The target is small ubiquitin-related modifier from Brassica.

Target sequence: MVSSSTTISVSCASKKSRSPKPQKKITVKVKTQQGGEEDVYKLGYGTHLNKLMQAYCTKRNLDEGTVRFIFGKKQLKPRSTPAQLKMKEGDVIDIVTDQDGA

Starting nanobody, numbered sequentially along the chain: QVQLVESGGGMVQPGGSLRLSCAASGFTSSDNPMSWVRRAPGKGPEWVSTILDSNGLINYADSVKGRFTISRDNAKNTLYLQMNSLKPEDTALYYCAANDDDTGKRHWGQGTQVTVSS

In silico complex, binder last:
Amino acid sequence: MVSSSTTISVSCASKKSRSPKPQKKITVKVKTQQGGEEDVYKLGYGTHLNKLMQAYCTKRNLDEGTVRFIFGKKQLKPRSTPAQLKMKEGDVIDIVTDQDGA
Amino acid sequence: QVQLVESGGGMVQPGGSLRLSCAASGFTSSDNPMSWVRRAPGKGPEWVSTILDSNGLINYADSVKGRFTISRDNAKNTLYLQMNSLKPEDTALYYCAANDDDTGKRHWGQGTQVTVSS
């Protein structure tokens, strides 16, 4: 004898989301020493930051090998995510180019 | 092995519309950022728009906001740029760019010419 519960709607008022929504988005700013303008990116909290790095370099016509992205005094790793770095809304990534050591 | 092929460029009058396509092949993932970048005569590259990933995270240059729409068909691995209300200053060679998910290397298409003149 198999008893199957039919109570499917037990947690219908739960704050636990059932919807297949994308991960939460976070706003991250990218700032260079040369200008006052900030580039602003909205990306998923679990998105690899190399996507932001790639987008920034394409937007600014820069070679990725000539640009370093700094957060919290450390160079970002391509596979880092905002979640892993515990980034907050509006956090800033600093840009350092190769000509800074000349 | 990575290849990007743009199409859909042409000549239109001001106020007209064009839809650009960029067919991508040879990528091991369709979740890479893709961008449109344009070069007007006598000018350097100007970034137009980026779709950051498959969730449709999208940015536009201020000069094209409200007129251009970037989109992506992941099943066809094709990037689109719908250009409405075209102006003479939109005249340029439009390039598709994408990054290799293995190496991060940026790849470019050959470009498609858009000419807007009365």

All structures and outcomes here are computed predictions, and none has been tested in the laboratory.

## Design 1: Position 33

Q: In the binder's CDR1, Pro33 rests against Lys51 and Gln54 on a target helix. What does p.Pro33Val do?

A: The predicted effect is strongly positive, and this design becomes the current lead. Val33 keeps both contacts and adds target Ala55, suggesting that a small branched side chain fits this helix face well. Elsewhere, binder Trp47 and Leu57 gain contacts with target Thr58 and Tyr41 respectively, and binder Asn55 gains a backbone hydrogen bond with target Lys25.

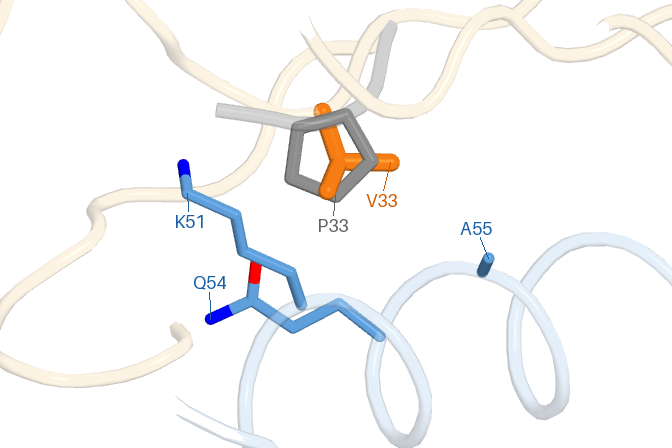
The p.Pro33Val swap beside target Lys51, Gln54 and Ala55, with the old binder laid onto the new pose (old side chain gray, new one orange, target residues blue). Each close-up shows one of several predicted models, with close polar atoms joined by dashes; the text counts only contacts that most of the models share.

## Design 2: Positions 35 and 55

Q: Binder Ser35 in CDR1 grazes target Thr58, and Asn55 in CDR2 has its backbone hydrogen bond with target Lys25. How does p.Ser35Pro/p.Asn55Asp fare?

A: The pair is predicted to impair binding severely and is dropped. No reliable binding arrangement emerges. Proline may distort the strand at the end of CDR1, but the two effects cannot be separated.

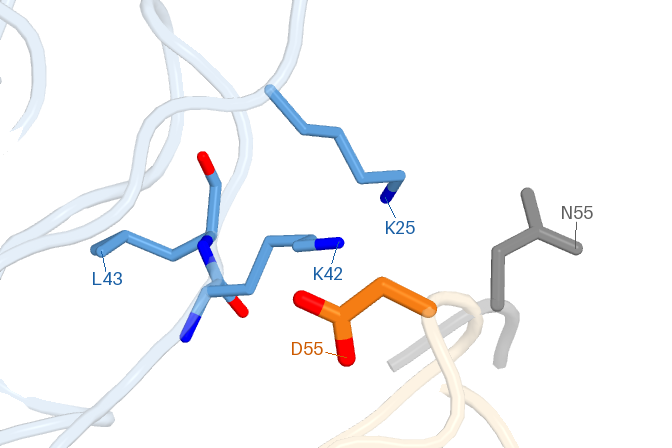
The p.Asn55Asp swap with target Lys25, Lys42 and Leu43.

## Design 3: Position 33

Q: Binder Val33 sits against target Lys51, Gln54 and Ala55. What follows from p.Val33Asp?

A: The swap is computed to be highly unfavorable, so valine stays. The binder can no longer be placed with confidence. Burying a carboxylate against the helix probably costs more than the nearby lysine can repay.

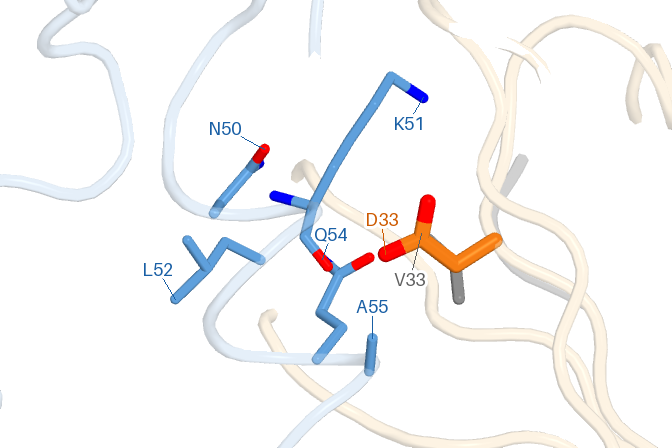
The p.Val33Asp variant laid onto the earlier pose, near target Lys51, Gln54 and Ala55.

## Design 4: Position 101

Q: In CDR3, binder Asp101 forms a salt bridge with target Lys51 and a backbone hydrogen bond with target Asn50. What is the effect of p.Asp101Asn?

A: The predicted effect is neutral, and the current lead stands. Asn101 only brushes those two residues, and binder Leu57 loses contact with target Tyr41. The salt bridge seems to contribute little, as is common for charge pairs exposed to water.

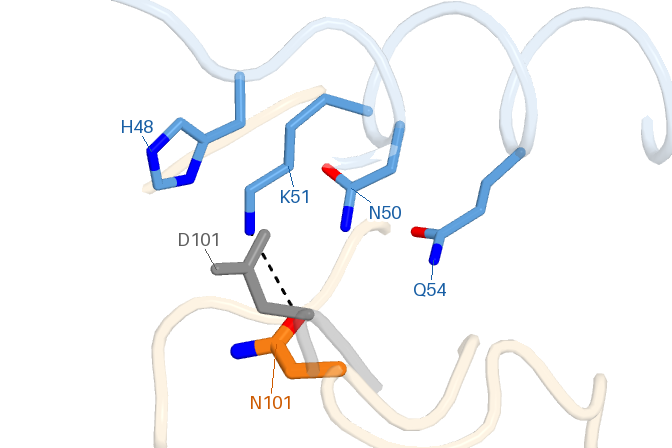
The p.Asp101Asn swap with target His48, Asn50, Lys51 and Gln54.

## Design 5: Position 54

Q: Binder Ser54 in CDR2 has no lasting contact with the target. What happens with p.Ser54Lys?

A: The modelled interface improves, and Lys54 joins the current lead. It makes no lasting contact either, but binder Leu52 now leans on target Lys51, while binder Asn55 loses its hydrogen bond with target Lys25. The benefit may come indirectly through the shape of CDR2, though the contacts leave this open.

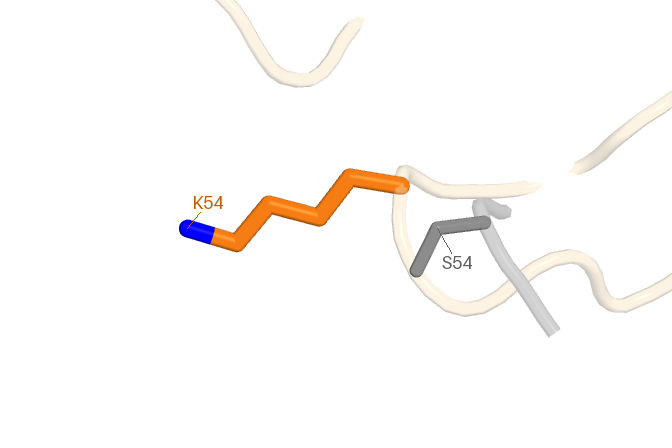
The p.Ser54Lys swap, with no target residue near enough to draw.

## Design 6: Position 100

Q: Binder Asp100 in CDR3 makes a backbone hydrogen bond with target Gln54. How does p.Asp100Thr compare with the current lead?

A: The modelled interface deteriorates sharply, and Asp100 is retained. Thr100 has no stable target contact. Binder Asp31 and Asp101 lose their salt bridges with target Lys51, and Asp101 loses its bond to target Asn50, although binder Asp102 gains one there. Such scattered changes suggest that Asp100 helps shape the loop.

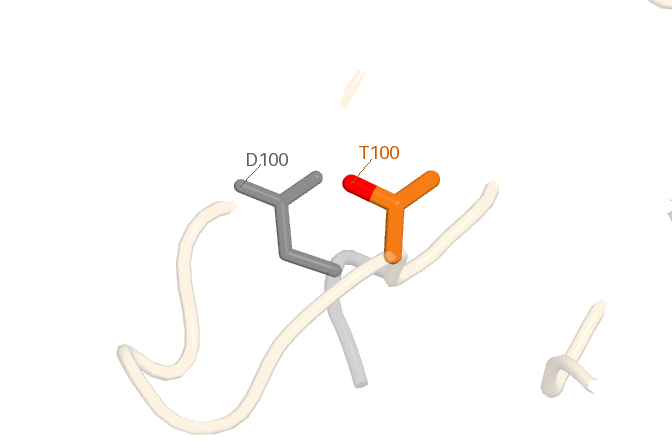
The p.Asp100Thr swap, with no target residue within drawing range.

## Design 7: Position 106

Q: Binder Arg106 in CDR3 lies against target Thr58 and hydrogen bonds to it, as well as to the backbone of target Cys57 and Leu62. What does p.Arg106Glu do?

A: It is predicted to impair binding greatly, so arginine stays. Glu106 keeps the Thr58 contacts but loses both bonds to the target backbone, probably because glutamate cannot donate hydrogen bonds to carbonyl oxygens. Binder Asp100 and Asp101 also lose their backbone hydrogen bonds, though Asp101 finds another bond to target Asn50.

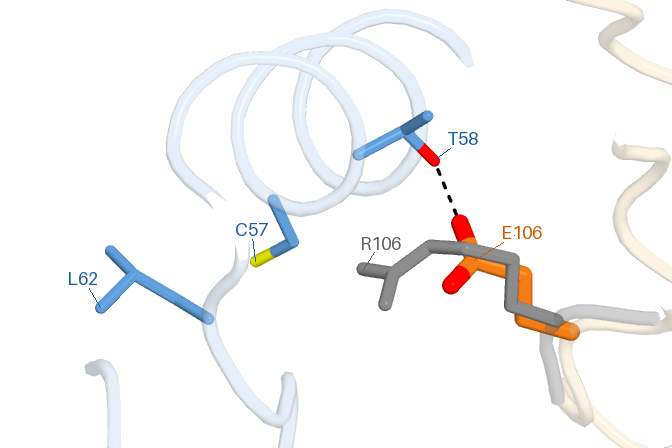
The p.Arg106Glu swap with target Cys57, Thr58 and Leu62.

## Design 8: Position 59

Q: Binder Asn59 in CDR2 hydrogen bonds to the backbone of Val40 in a target strand. What comes of p.Asn59Lys?

A: The predicted effect is strongly negative, and the swap is discarded. With no dependable model of the complex, the cause is uncertain. A long, charged lysine may be unable to replace a short amide at the strand's edge, particularly near target Lys42.

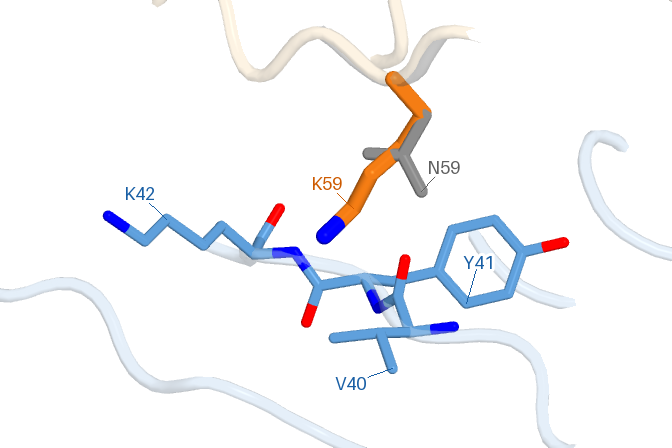
The p.Asn59Lys variant laid onto the earlier pose, beside target Val40, Tyr41 and Lys42.

## Design 9: Positions 52 and 101

Q: Binder Leu52 in CDR2 touches target Lys51 and Ala55, while binder Asp101 bonds with target Asn50 and Lys51. How does p.Leu52Trp/p.Asp101Thr fare?

A: Together the swaps are computed to be very unfavorable, and neither is kept. No convincing bound arrangement is found. Since position 101 tolerates asparagine, crowding by tryptophan is the likelier cause, but neither swap is tested alone.

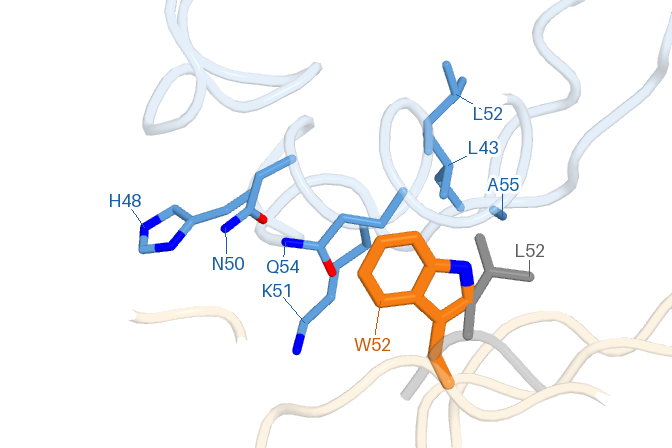
The p.Leu52Trp swap laid onto the earlier pose, near target Leu43, Lys51 and Ala55.

## Design 10: Position 99

Q: Binder Asn99 in CDR3 rests on target Gln54. What is the effect of p.Asn99Tyr?

A: The predicted effect is probably negative, and the current lead is unchanged. Tyr99 reaches target Glu64 as well as Gln54, but binder Asp100 and Asp101 lose their bonds to target Gln54, Asn50 and Lys51. The ring may gain its extra contact by displacing the rest of the loop.

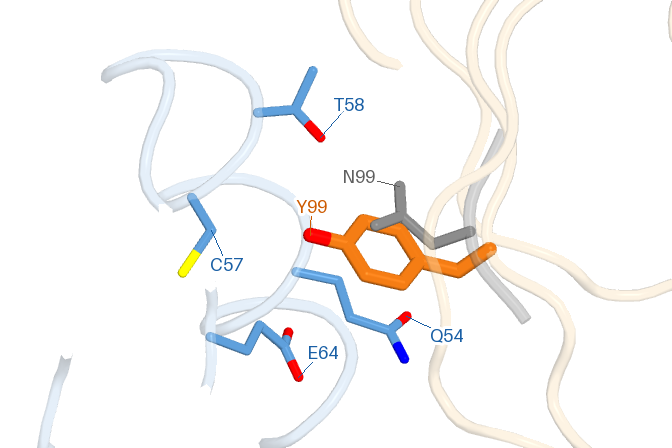
The p.Asn99Tyr swap with target Gln54, Cys57, Thr58 and Glu64.

## Design 11: Positions 35 and 56

Q: Binder Ser35 only skims target Thr58, and Gly56 in CDR2 has no consistent target contact. What happens with p.Ser35Asn/p.Gly56Ile?

A: The pair is predicted to improve binding, and both swaps enter the current lead. Asn35 settles against target Thr58 and Ile56 against target Leu43, while binder Asp100 and Asp101 give up their backbone hydrogen bonds. The larger side chains plausibly fill gaps, though neither can be credited alone.

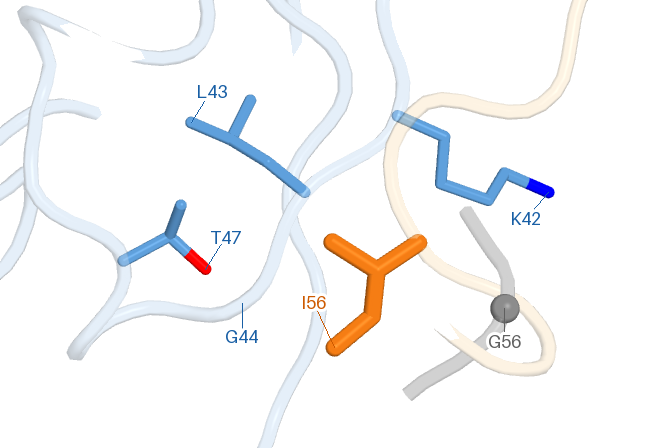
The p.Gly56Ile swap near target Lys42, Leu43, Gly44 and Thr47, with the old binder laid onto the new pose.

## Design 12: Position 55

Q: Binder Asn55 now makes only glancing contact with target Lys25. What does p.Asn55Ser do?

A: The modelled interface deteriorates badly, so asparagine stays. Ser55 still grazes Lys25, but the binder shifts, and its Leu57 loses a backbone-to-backbone hydrogen bond with target Lys42 and contacts with target Leu43 and Lys51. Asparagine often stabilizes turns, and here it may hold CDR2 in the shape that positions Leu57.

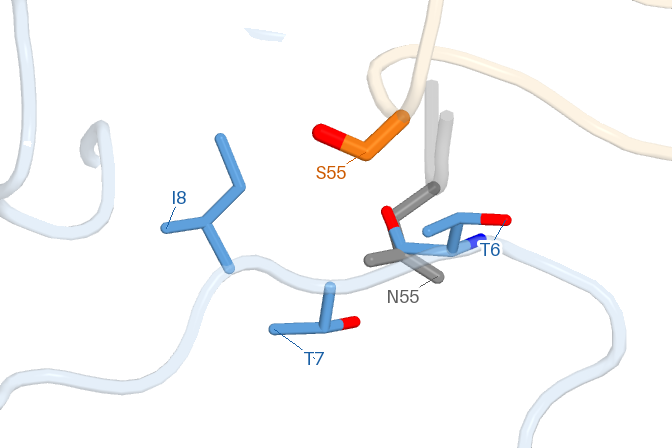
The p.Asn55Ser swap near target Thr6, Thr7 and Ile8, with the old binder laid onto the new pose.

## Design 13: Positions 100 and 101

Q: Binder Asp100 now just brushes target Gln54, while Asp101 keeps its salt bridge with target Lys51. What follows from p.Asp100Tyr/p.Asp101Gln?

A: The combination is computed to be unfavorable and is set aside. Tyr100 finds no steady partner, and Gln101 lightly touches target Lys51 and Gln54. The earlier single swaps point toward the loss of Asp100 as the cause, although this design cannot isolate it.

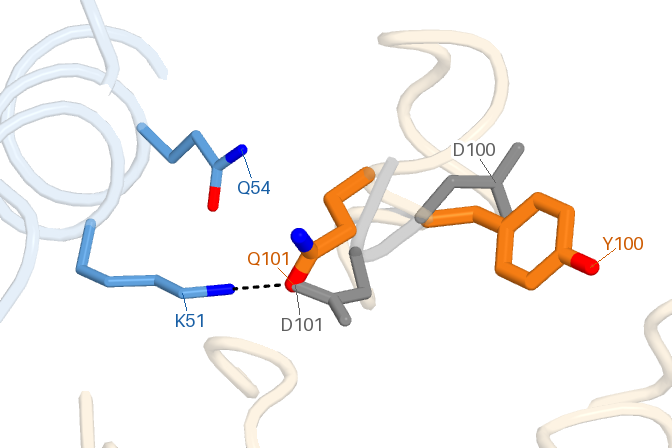
The p.Asp100Tyr/p.Asp101Gln swaps with target Lys51 and Gln54.

## Design 14: Position 101

Q: Binder Asp101 pairs its charge with target Lys51. How does p.Asp101Ser fare?

A: Predicted binding is about the same, and the current lead keeps aspartate. Ser101 hardly reaches Lys51, which again suggests that this salt bridge is dispensable.

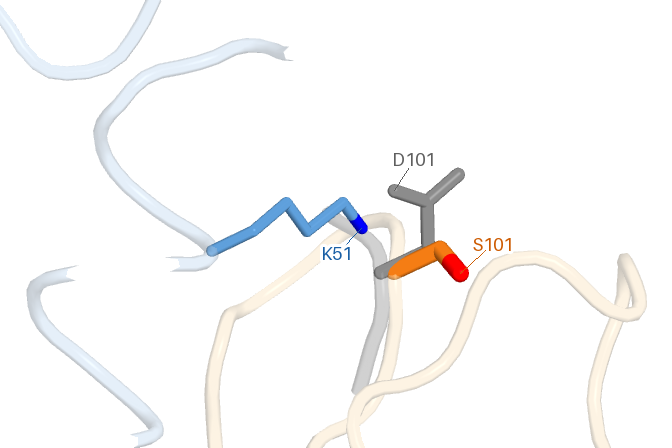
The p.Asp101Ser swap with target Lys51.

## Design 15: Position 56

Q: Binder Ile56 lies against Leu43 on a target strand. What comes of p.Ile56Val?

A: The swap is computed to be neutral, and isoleucine stays. Val56 also contacts Leu43, so a branched hydrophobic side chain one carbon smaller appears to serve equally well.

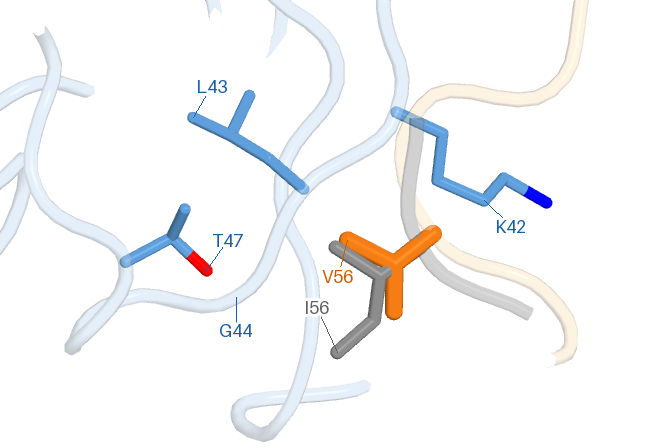
The p.Ile56Val swap with target Lys42, Leu43, Gly44 and Thr47.

## Design 16: Position 31

Q: Binder Asp31 in CDR1 has a backbone hydrogen bond with target Lys51. What is the effect of p.Asp31Glu?

A: The modelled interface is essentially unchanged, and the swap is not carried forward. Glu31 makes the same bond, which presumably depends little on side-chain length because it uses the backbone.

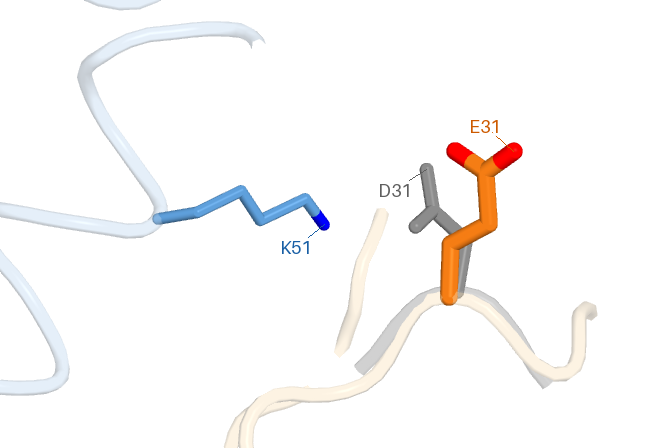
The p.Asp31Glu swap with target Lys51.

## Design 17: Position 52

Q: Binder Leu52 leans on target Lys51. What happens with p.Leu52Glu?

A: The predicted effect is strongly negative, and leucine remains. Glu52 touches Lys51 without forming a salt bridge, the binder shifts, and its Leu57 loses contact with target Leu43 and Lys51. This position seems to need a nonpolar surface against the lysine's hydrocarbon stem.

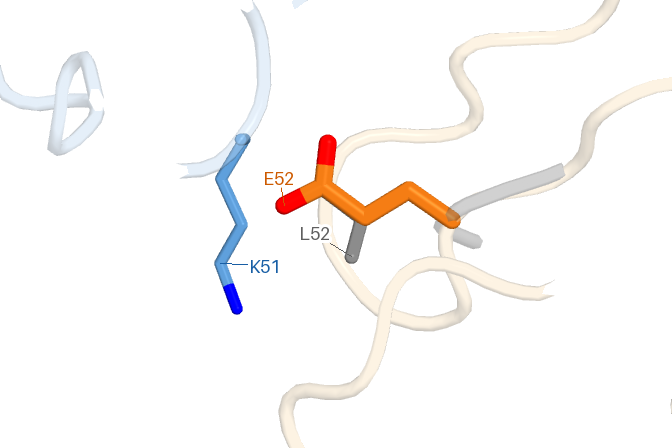
The p.Leu52Glu swap beside target Lys51, with the old binder laid onto the new pose.

## Design 18: Position 52

Q: Starting again from binder Leu52 against target Lys51, what does p.Leu52Tyr do?

A: Little change in binding is predicted, so the current lead stands. Tyr52 keeps the Lys51 contact and adds target Thr47 for no clear benefit. Its ring probably supplies the same kind of nonpolar surface as leucine.

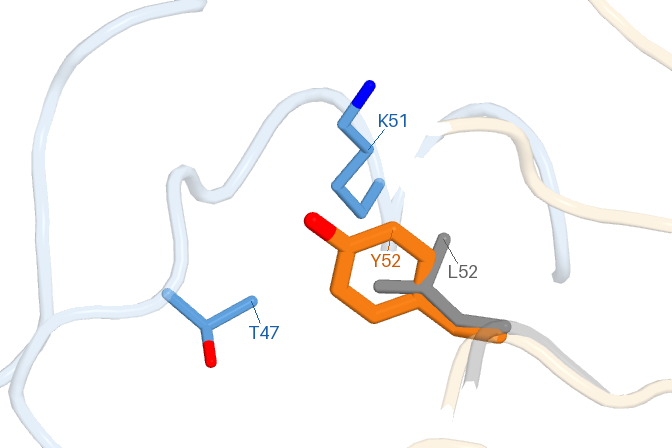
The p.Leu52Tyr swap with target Thr47 and Lys51.

## Design 19: Position 33

Q: Binder Val33 contacts target Lys51, Gln54 and Ala55. How does p.Val33Tyr fare?

A: It is predicted to impair binding severely, and valine is kept. The binder finds no trustworthy placement, probably because the ring is too large for the space against the helix.

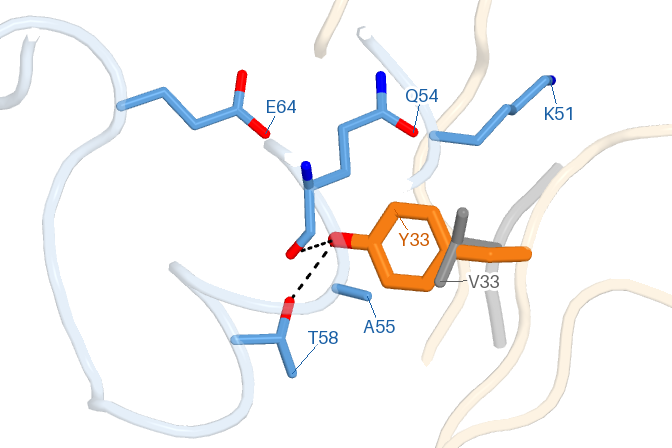
The p.Val33Tyr variant laid onto the earlier pose, near target Lys51, Gln54, Ala55 and Thr58.

## What the predictions favor

The best design overall is Design 11, carrying p.Pro33Val/p.Ser35Asn/p.Ser54Lys/p.Gly56Ile. Its interface is modelled with confidence and is computed to be far more favorable than the starting one.

Final sequence: QVQLVESGGGMVQPGGSLRLSCAASGFTSSDNVMNWVRRAPGKGPEWVSTILDKNILINYADSVKGRFTISRDNAKNTLYLQMNSLKPEDTALYYCAANDDDTGKRHWGQGTQVTVSS

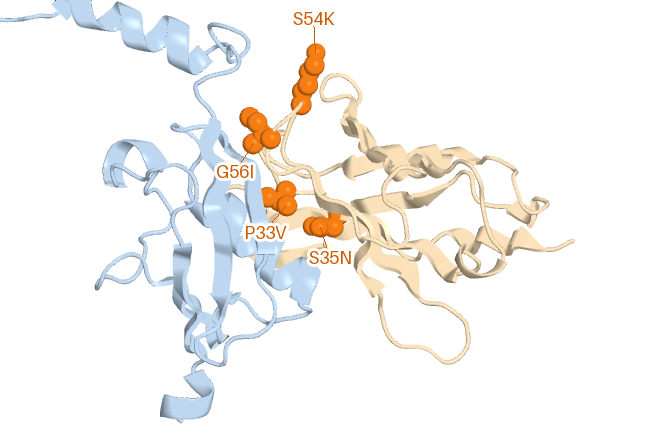
The final complex, with the target pale blue, the binder pale orange and the side chains that differ from the start as orange spheres.

Along the target helix from Lys51 to Lys59, the predictions favor close packing by the binder: compact, hydrophobic valine at 33 and leucine or tyrosine at 52, with Asn35, Trp47, Thr50 and Asn99 adding contacts. Binder position 106 favors arginine, which can donate hydrogen bonds to target Thr58 and the backbone of target Leu62.

On the neighboring target strand, binder Leu57 pairs with the backbone of Lys42 and lies against Tyr41 and Leu43, while isoleucine or valine at binder position 56 also covers Leu43. The predictions favor keeping binder Asn59, along with Asn55 and Asp100, which may shape their loops despite slight target contact. Binder Lys54 helps for reasons that remain unclear. There is more freedom at binder position 31, which accepts glutamate, and at 101, which accepts asparagine or serine.

The changes to avoid in the binder, according to these predictions, are an acidic residue at 33, 52 or 106, lysine at 59, serine at 55, threonine at 100, and a bulky ring at 33 or probably at 99. Although this target surface is rich in lysine, the predictions favor well-fitted nonpolar side chains over added negative charge.